Designing a minibinder against an ArsR family transcriptional regulator

The binder covers a largely helical, largely hydrophobic surface on its target, an ArsR family transcriptional regulator from Bacteroidota. The surface combines the start of the target chain with a stretch near its end. All structures and binding outcomes here come from computation, and none from experiment.

Target sequence: MNKDIEIEFSEKAEIFKALAHPTRLFIIHAVKDKIMLVKELTKLVGIDISTMSKHLDILKRHKIIEGKRNKNFIYYRLAIPCVLDFMSCAMKVISKK

Starting binder, 91 residues: SKAALILAVAMDIPEFPKEMRKIFEEGLKTGDAEATAKKMVEAMRKELGKNYPDVAKDISPDTEKELIDMLATMFGFLFALAKAAADSSNQ

Predicted complex (target, then binder):
Amino acid sequence: MNKDIEIEFSEKAEIFKALAHPTRLFIIHAVKDKIMLVKELTKLVGIDISTMSKHLDILKRHKIIEGKRNKNFIYYRLAIPCVLDFMSCAMKVISKK
Amino acid sequence: SKAALILAVAMDIPEFPKEMRKIFEEGLKTGDAEATAKKMVEAMRKELGKNYPDVAKDISPDTEKELIDMLATMFGFLFALAKAAADSSNQ
């Protein structure tokens, strides 16, 4: 594969790779419209804290979500609009009759 | 991975997202994420062949399987979300 193509598209490629996991897709869906405490998000997803932390790190590393610490709380929200383009097509169909 | 890179390149081709939307909408009717992913990879090969022939040459059988698996994971989640929304509106 051409090195220029690899350089140009590598960041987008990592985002798609991060999206290719059902748990991470669920996390993104949960925080697409609201800010959530990590404790609440973990309870909603229903997995162990160690596994949850790994998924959150992957999503944060690629700037798909962002976390903000407020003393005793960590909050997450969606950070990348381009992820919404792919999911937005599906959400438009879901919201129609 | 090479599959993720190929998908990223395909999404840059204006015709591919339009075809993707049509294929996705058809797949919602059946709920078959793997079949939908296979059709998506066929459309991807076509558009890449026209616009990025060197990238199209890099789609080996193993890379194709990875592409299908990646897309089927995404579509499987989205189809499940659509079904849950439809079930919530039924009485």
């Amino acid at each position: 594969m051409n090195k220029d193509i690899e350089i140009e598209f590598s960041e987008k490629a990592e985002i798609f790779k991060a999206l290719a996991h059902p748990t991470r897709l669920f996390i993104i869906h949960a925080v697409k419209d609201k800010i959530m405490l990590v404790k609440e998000l973990t309870k909603l997803v229903g997995i162990d804290i160690s596994t949850m932390s790994k998924h959150l790190d992957i999503l944060k590393r690629h700037k798909i979500i962002e976390g903000k610490r407020n003393k005793n709380f960590i909050y997450y929200r969606l950070a990348i609009p381009c992820v919404l383009d792919f999911m937005s097509c599906a959400m438009k169909v879901i919201s129609k009759k | 991975s090479k599959a993720a890179l190929i998908l990223a390149v395909a999404m840059d081709i204006p015709e591919f997202p339009k075809e993707m939307r049509k294929i996705f909408e058809e797949g919602l009717k059946t709920g078959d994420a793997e079949a939908t992913a296979k059709k998506m990879v066929e459309a991807m090969r076509k558009e890449l062949g026209k616009n990025y022939p060197d990238v199209a040459k890099d789609i080996s059988p193993d890379t194709e399987k990875e592409l299908i698996d990646m897309l089927a994971t995404m579509f499987g989640f989205l189809f499940a979300l659509a079904k849950a929304a439809a079930d919530s509106s039924n009485q």

At the outset, binder helix 1 lies against target F9, A13 and F16. Helix 2 meets the region around target F86, helix 4 touches target M1, and helix 5 reaches across target A20, L25, F26 and H29. Each step makes one or more replacements in the binder, starting from the best design so far, and is judged against that design.

1. Is Y52F/F77D likely to make the binder stickier toward the target? Prediction: No, likely far less sticky. Binder Y52, in a loop, rests on target I5, while F77 in helix 5 lies against target L25, F26 and H29. The variant cannot be placed reliably on the target. Putting a charge into that mostly oily patch seems more damaging than removing a hydroxyl, but the two effects are not separated.

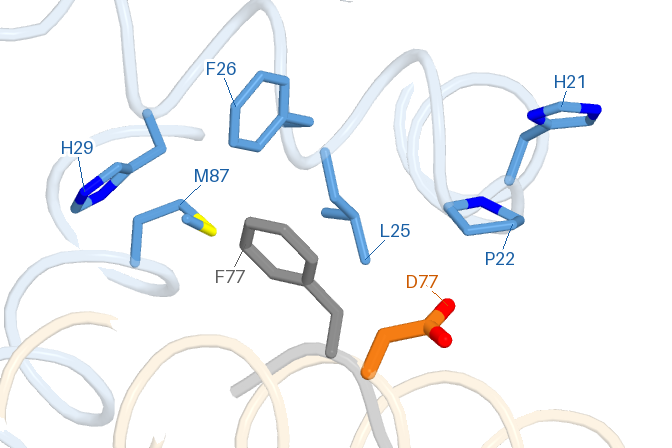
F77D near target L25, F26 and H29, with the old side chain in gray, the new one in orange and target residues in blue. Only one of the repeated predictions is pictured each time, with dashes for its possible hydrogen bonds; the discussion ignores those that don't recur across predictions.

2. Does L81Q improve binding to the target? Prediction: No, it's roughly neutral. Binder L81 in helix 5 contacts target H29 and I94, whereas glutamine only grazes target F26 and H29. The leucine's packing appears dispensable here, and the starting design stays.

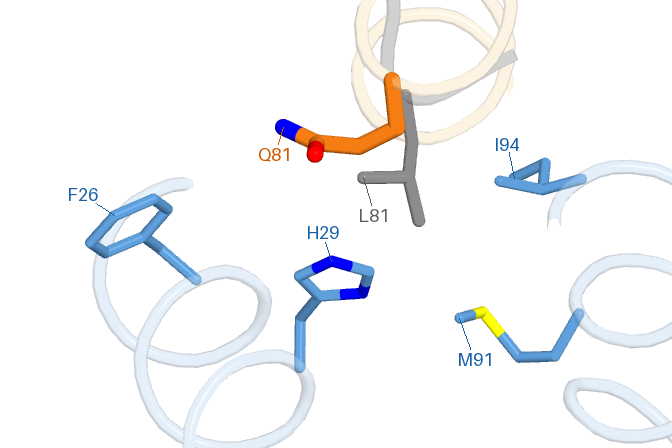
L81Q with target F26, H29, M91 and I94.

3. If we make T73R/L81T, do we lose affinity? Prediction: Yes, affinity falls. In helix 5, binder T73 rests on target H21, but arginine merely brushes target A20. Threonine at 81 keeps target I94 and loses H29. Binder M74 picks up target L25, apparently too little to compensate. Either replacement could be responsible.

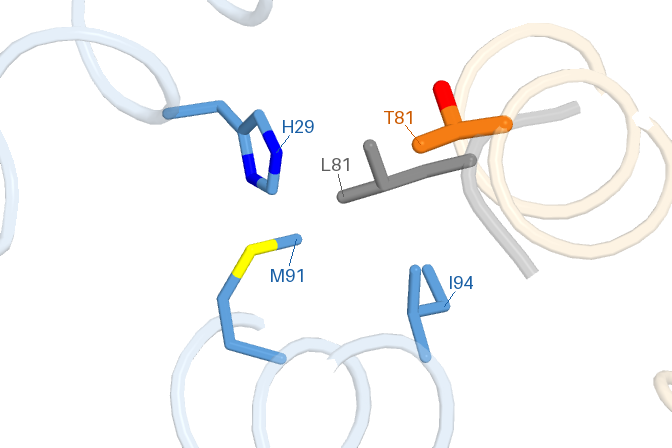
L81T beside target H29, M91 and I94.

4. Is V9P/L81G likely to make the binder stickier? Prediction: No, likely much less sticky. Binder V9 touches target F9 and binder L81 touches target H29 and I94, but the variant has no dependable bound arrangement. Proline lacks the backbone hydrogen-bond donor that a helix uses, and glycine adds flexibility, so helices 1 and 5 may both suffer.

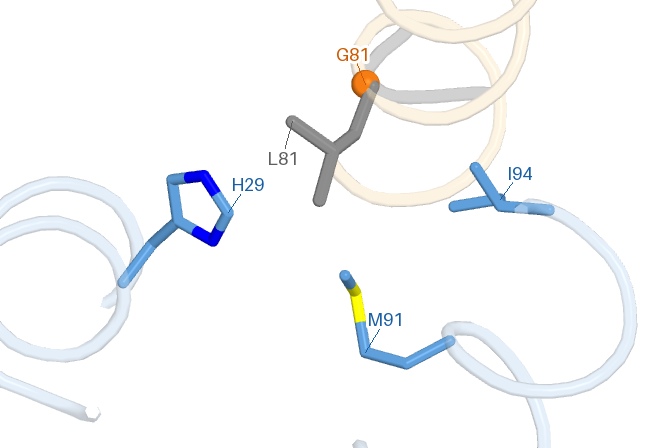
L81G, with the variant overlaid on the earlier design's pose, near target H29, M91 and I94.

5. Does D58E improve binding? Prediction: No, it makes little difference. Binder D58 in helix 4 sits against target M1 and hydrogen-bonds to its backbone. Glutamate, one carbon longer with the same charge, does likewise. The starting design remains the best so far.

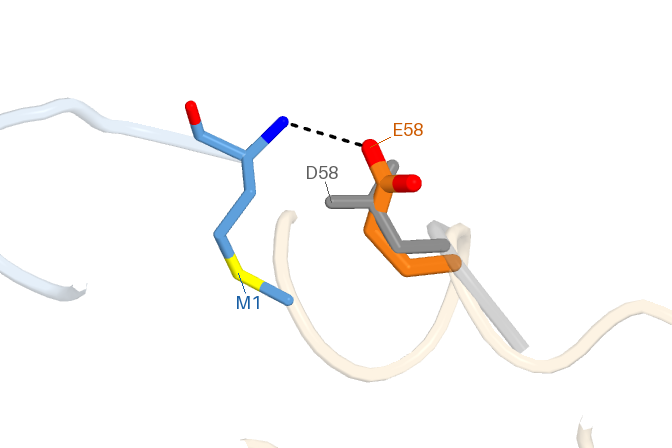
D58E next to target M1.

6. If we make D58E/L78Q, do we lose affinity? Prediction: No, we gain it. Binder E58 keeps the hold on target M1. In helix 5, position 78 trades contact with target A90 for a hydrogen bond to the backbone of target L84, which a leucine side chain cannot make. Binder R21 and F24 move from target C89 and A90 to M87, binder P17 gains target M91, and binder L81 releases target I94. Since D58E alone is neutral, L78Q probably supplies the gain. Both replacements are carried forward.

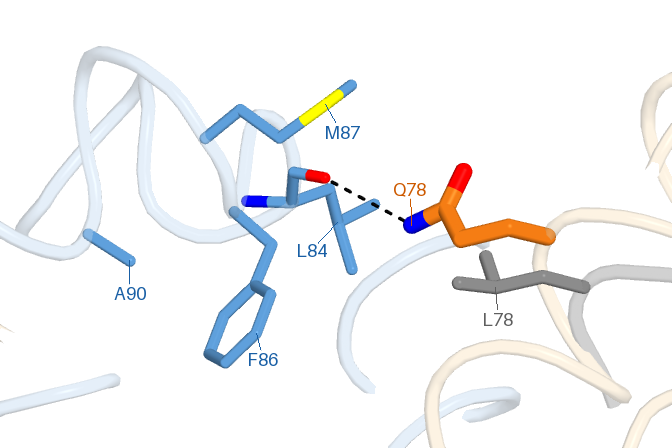
L78Q among target L84, F86, M87 and A90.

7. Is N51K/A56G likely to make the binder stickier? Prediction: No, likely unchanged. These binder positions, in helices 3 and 4, have no lasting contact with the target before or after. The new contacts of binder P17, R21 and F24 with target M91 and M87 disappear, suggesting that they contribute little here. The pair is not kept.

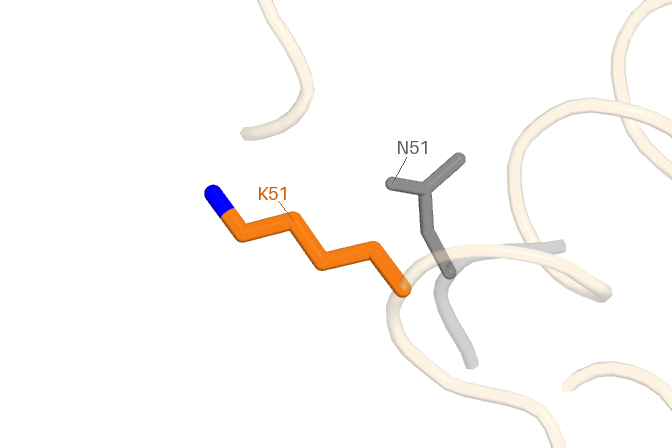
N51K, with no target residue near enough to draw.

8. Does L7F/D12E improve binding? Prediction: No, it makes binding worse. In helix 1, binder F7 keeps target F16 and adds F86, while binder E12 keeps target F9 and adds a salt bridge to target K12. Binder F24 gains target A90 and binder Q78 gains target M87, and the only losses are those tolerated in step 7. The contacts therefore do not explain the decline.

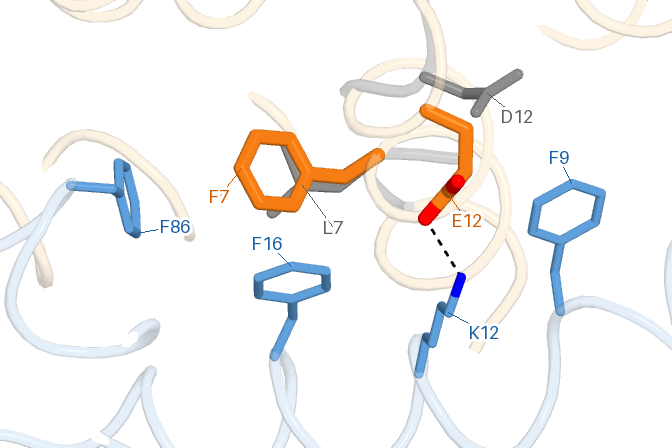
L7F/D12E with target F9, K12, F16 and F86.

9. If we make N51K alone, do we lose affinity? Prediction: No, affinity is kept. Neither asparagine nor lysine at this helix 3 position engages the target steadily, which probably explains why the added charge is tolerated. The design from step 6 stays.

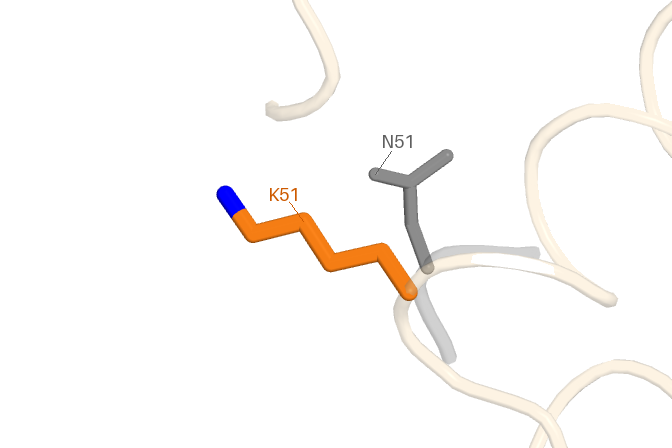
N51K on the binder, with no target residue within drawing range.

10. Is T73Y/L81S likely to make the binder stickier? Prediction: No, likely far less sticky. Binder T73 now rests on target A20 and H21, and binder L81 on target H29. After the replacements, the binder's placement is uncertain. Tyrosine may be too bulky, or serine may weaken helix 5 and its packing.

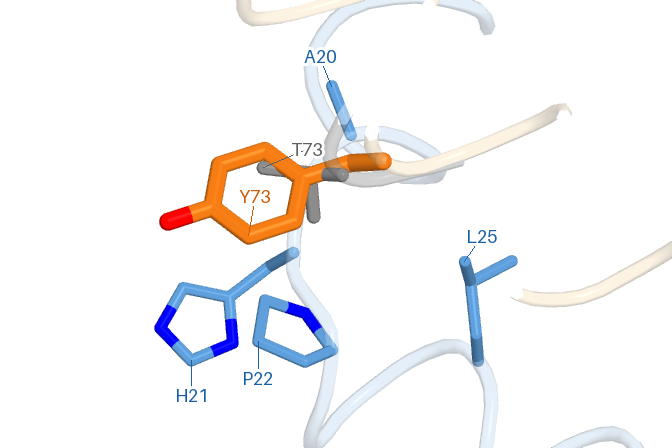
T73Y by target A20, H21, P22 and L25.

11. Does S1W/M70R improve binding? Prediction: No, it makes binding much worse. Binder S1, at the chain's tip, only skims target K17, whereas M70 in helix 5 lies on target F16 and A20. No trustworthy complex emerges for the variant. A charged arginine on that nonpolar patch is the likelier cause, though tryptophan may contribute.

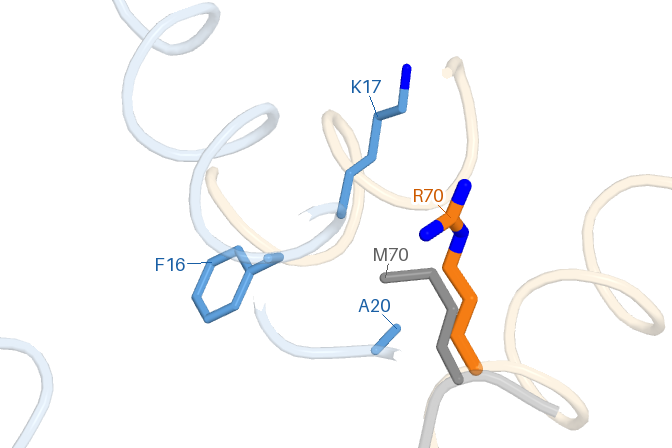
M70R near target F16, K17 and A20.

12. If we make F75V, do we lose affinity? Prediction: No, we gain a great deal. Both side chains at this helix 5 position touch target F86. With valine, binder R21 forms a salt bridge to target D85, while binder P17 leaves target M91. The smaller residue may let the surfaces settle together more comfortably while preserving hydrophobic contact. F75V joins the best design so far.

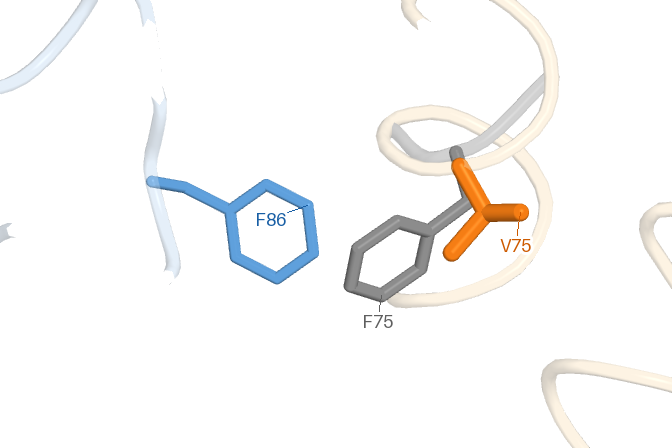
F75V beside target F86.

13. Is M20E likely to make the binder stickier? Prediction: No, likely less sticky. Binder M20 in helix 2 nestles against target F86 and M87, but glutamate finds no stable partner. Binder R21 and F24 also lose target M87, and binder L71 loses target F86. A carboxylate seems poorly suited to this hydrophobic cluster.

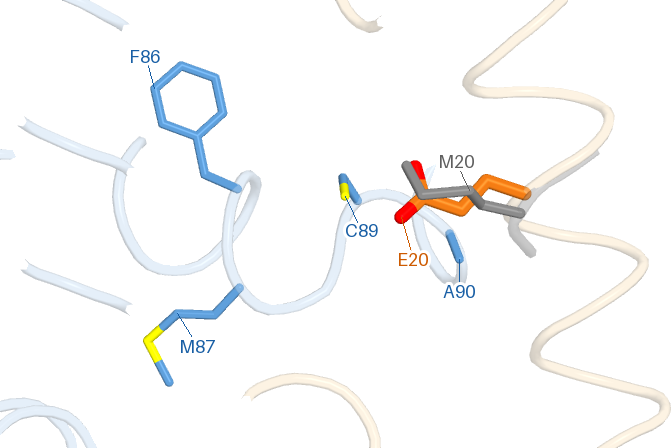
M20E with target F86, M87, C89 and A90.

14. Does Q78L improve binding? Prediction: No, it makes binding far worse. The restored leucine touches target F86 and A90 but gives up the hydrogen bond to the backbone of target L84. Binder R21 loses target D85 and M87, and binder L71 loses target F86, although binder M74 gains target F16 and A20. This single reversal isolates the value of glutamine, whose hydrogen bond may align the neighboring contacts.

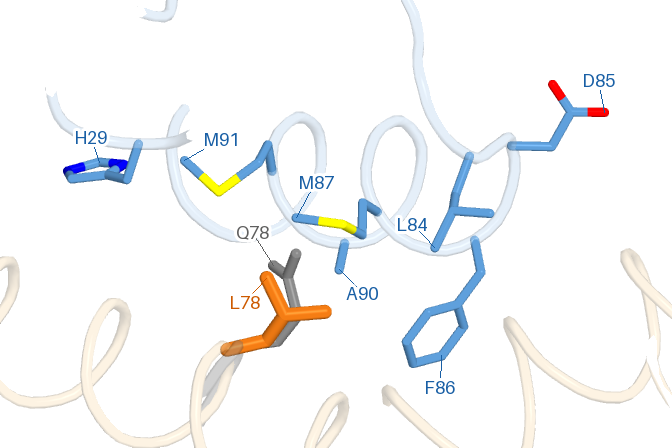
Q78L among target L84, D85, F86, M87 and A90.

15. If we make L71R/F77L, do we lose affinity? Prediction: Yes, affinity falls sharply. In helix 5, binder L71 meets target F86, and binder F77 spans target L25, F26 and H29. The variant cannot be positioned with confidence. Arginine brings charge to a hydrophobic site and leucine removes an aromatic ring, so either could do the harm.

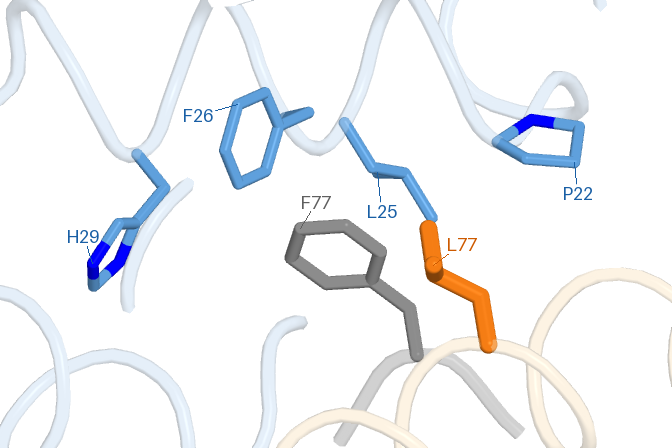
F77L near target P22, L25, F26 and H29.

16. Is M40L/L81N likely to make the binder stickier? Prediction: No, likely much less sticky. Binder position 40, in helix 3, loses its faint touch on target M87. Position 81 goes from resting on target H29 to grazing H29 and L84, and binder Q78 gains target F86. These small shifts hardly explain so large a drop, given that L81Q is tolerated in step 2. Asparagine's poor fit to helices or altered packing within the binder may matter.

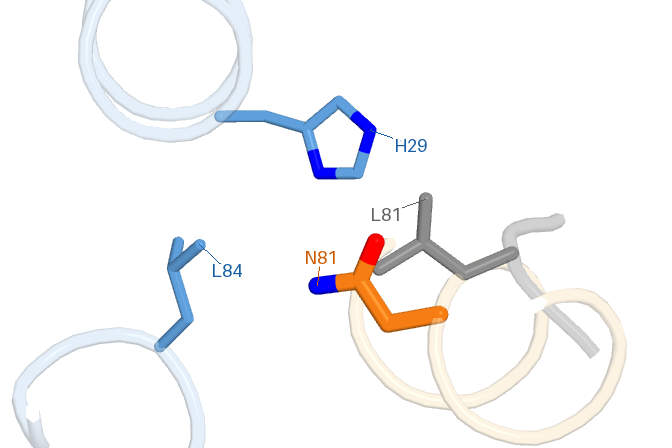
L81N beside target H29 and L84.

17. Does F77W improve binding? Prediction: No, it weakens binding. Tryptophan retains target L25 and H29 but loses F26, while binder Q78 gains target F86. The larger ring system apparently fits this patch less well than phenylalanine does.

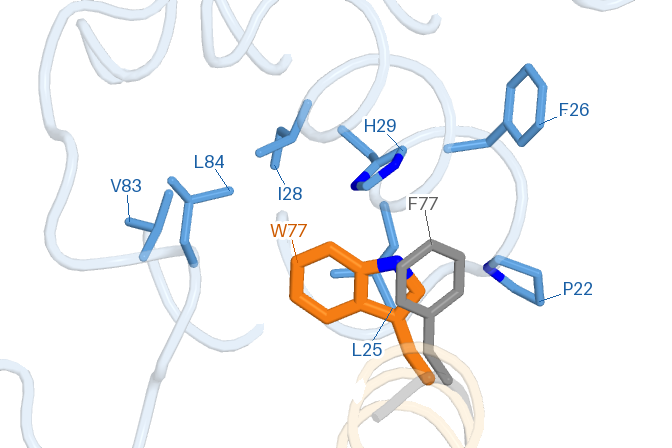
F77W with target residues including L25, F26, H29 and L84.

The best design overall comes from step 12. It carries D58E/F75V/L78Q and is predicted to bind far better than the start, with a confidently modelled interface.

Final sequence: SKAALILAVAMDIPEFPKEMRKIFEEGLKTGDAEATAKKMVEAMRKELGKNYPDVAKEISPDTEKELIDMLATMVGFQFALAKAAADSSNQ

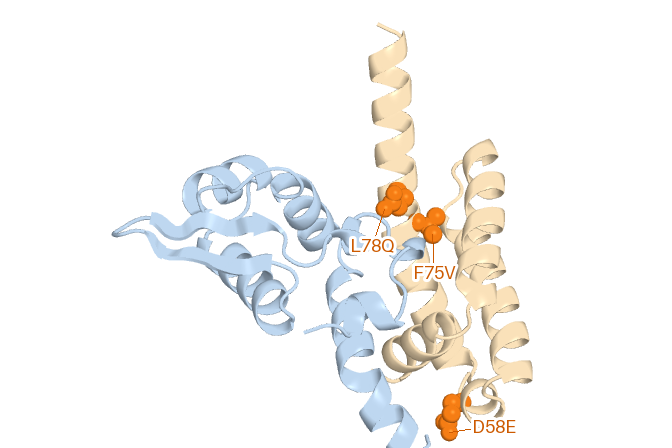
The whole final complex, with the target in pale blue, the binder in pale orange and the side chains of D58E/F75V/L78Q as orange spheres.

The predictions favor hydrophobic coverage supported by well-placed polar contacts. The clearest preferences lie around target L84 to M87: glutamine at binder 78 to reach the backbone, compact valine at 75, and nonpolar methionine at 20. Binder R21 pairs with target D85 in this arrangement, though it is never itself replaced. Against target L25, F26 and H29, phenylalanine at binder 77 fares best of the side chains tried. Binder L5, L7 and A8 cover the target's first helix, and either acidic residue serves at binder 58.

The predictions disfavor a negative charge at binder 20, leucine at 78 and tryptophan at 77. Less certainly, because the evidence comes from paired replacements, they also disfavor charges at binder 70, 71 and 77, bulk at 73, and helix-weakening residues at 9 and 81. Added contacts alone do not guarantee stronger predicted binding.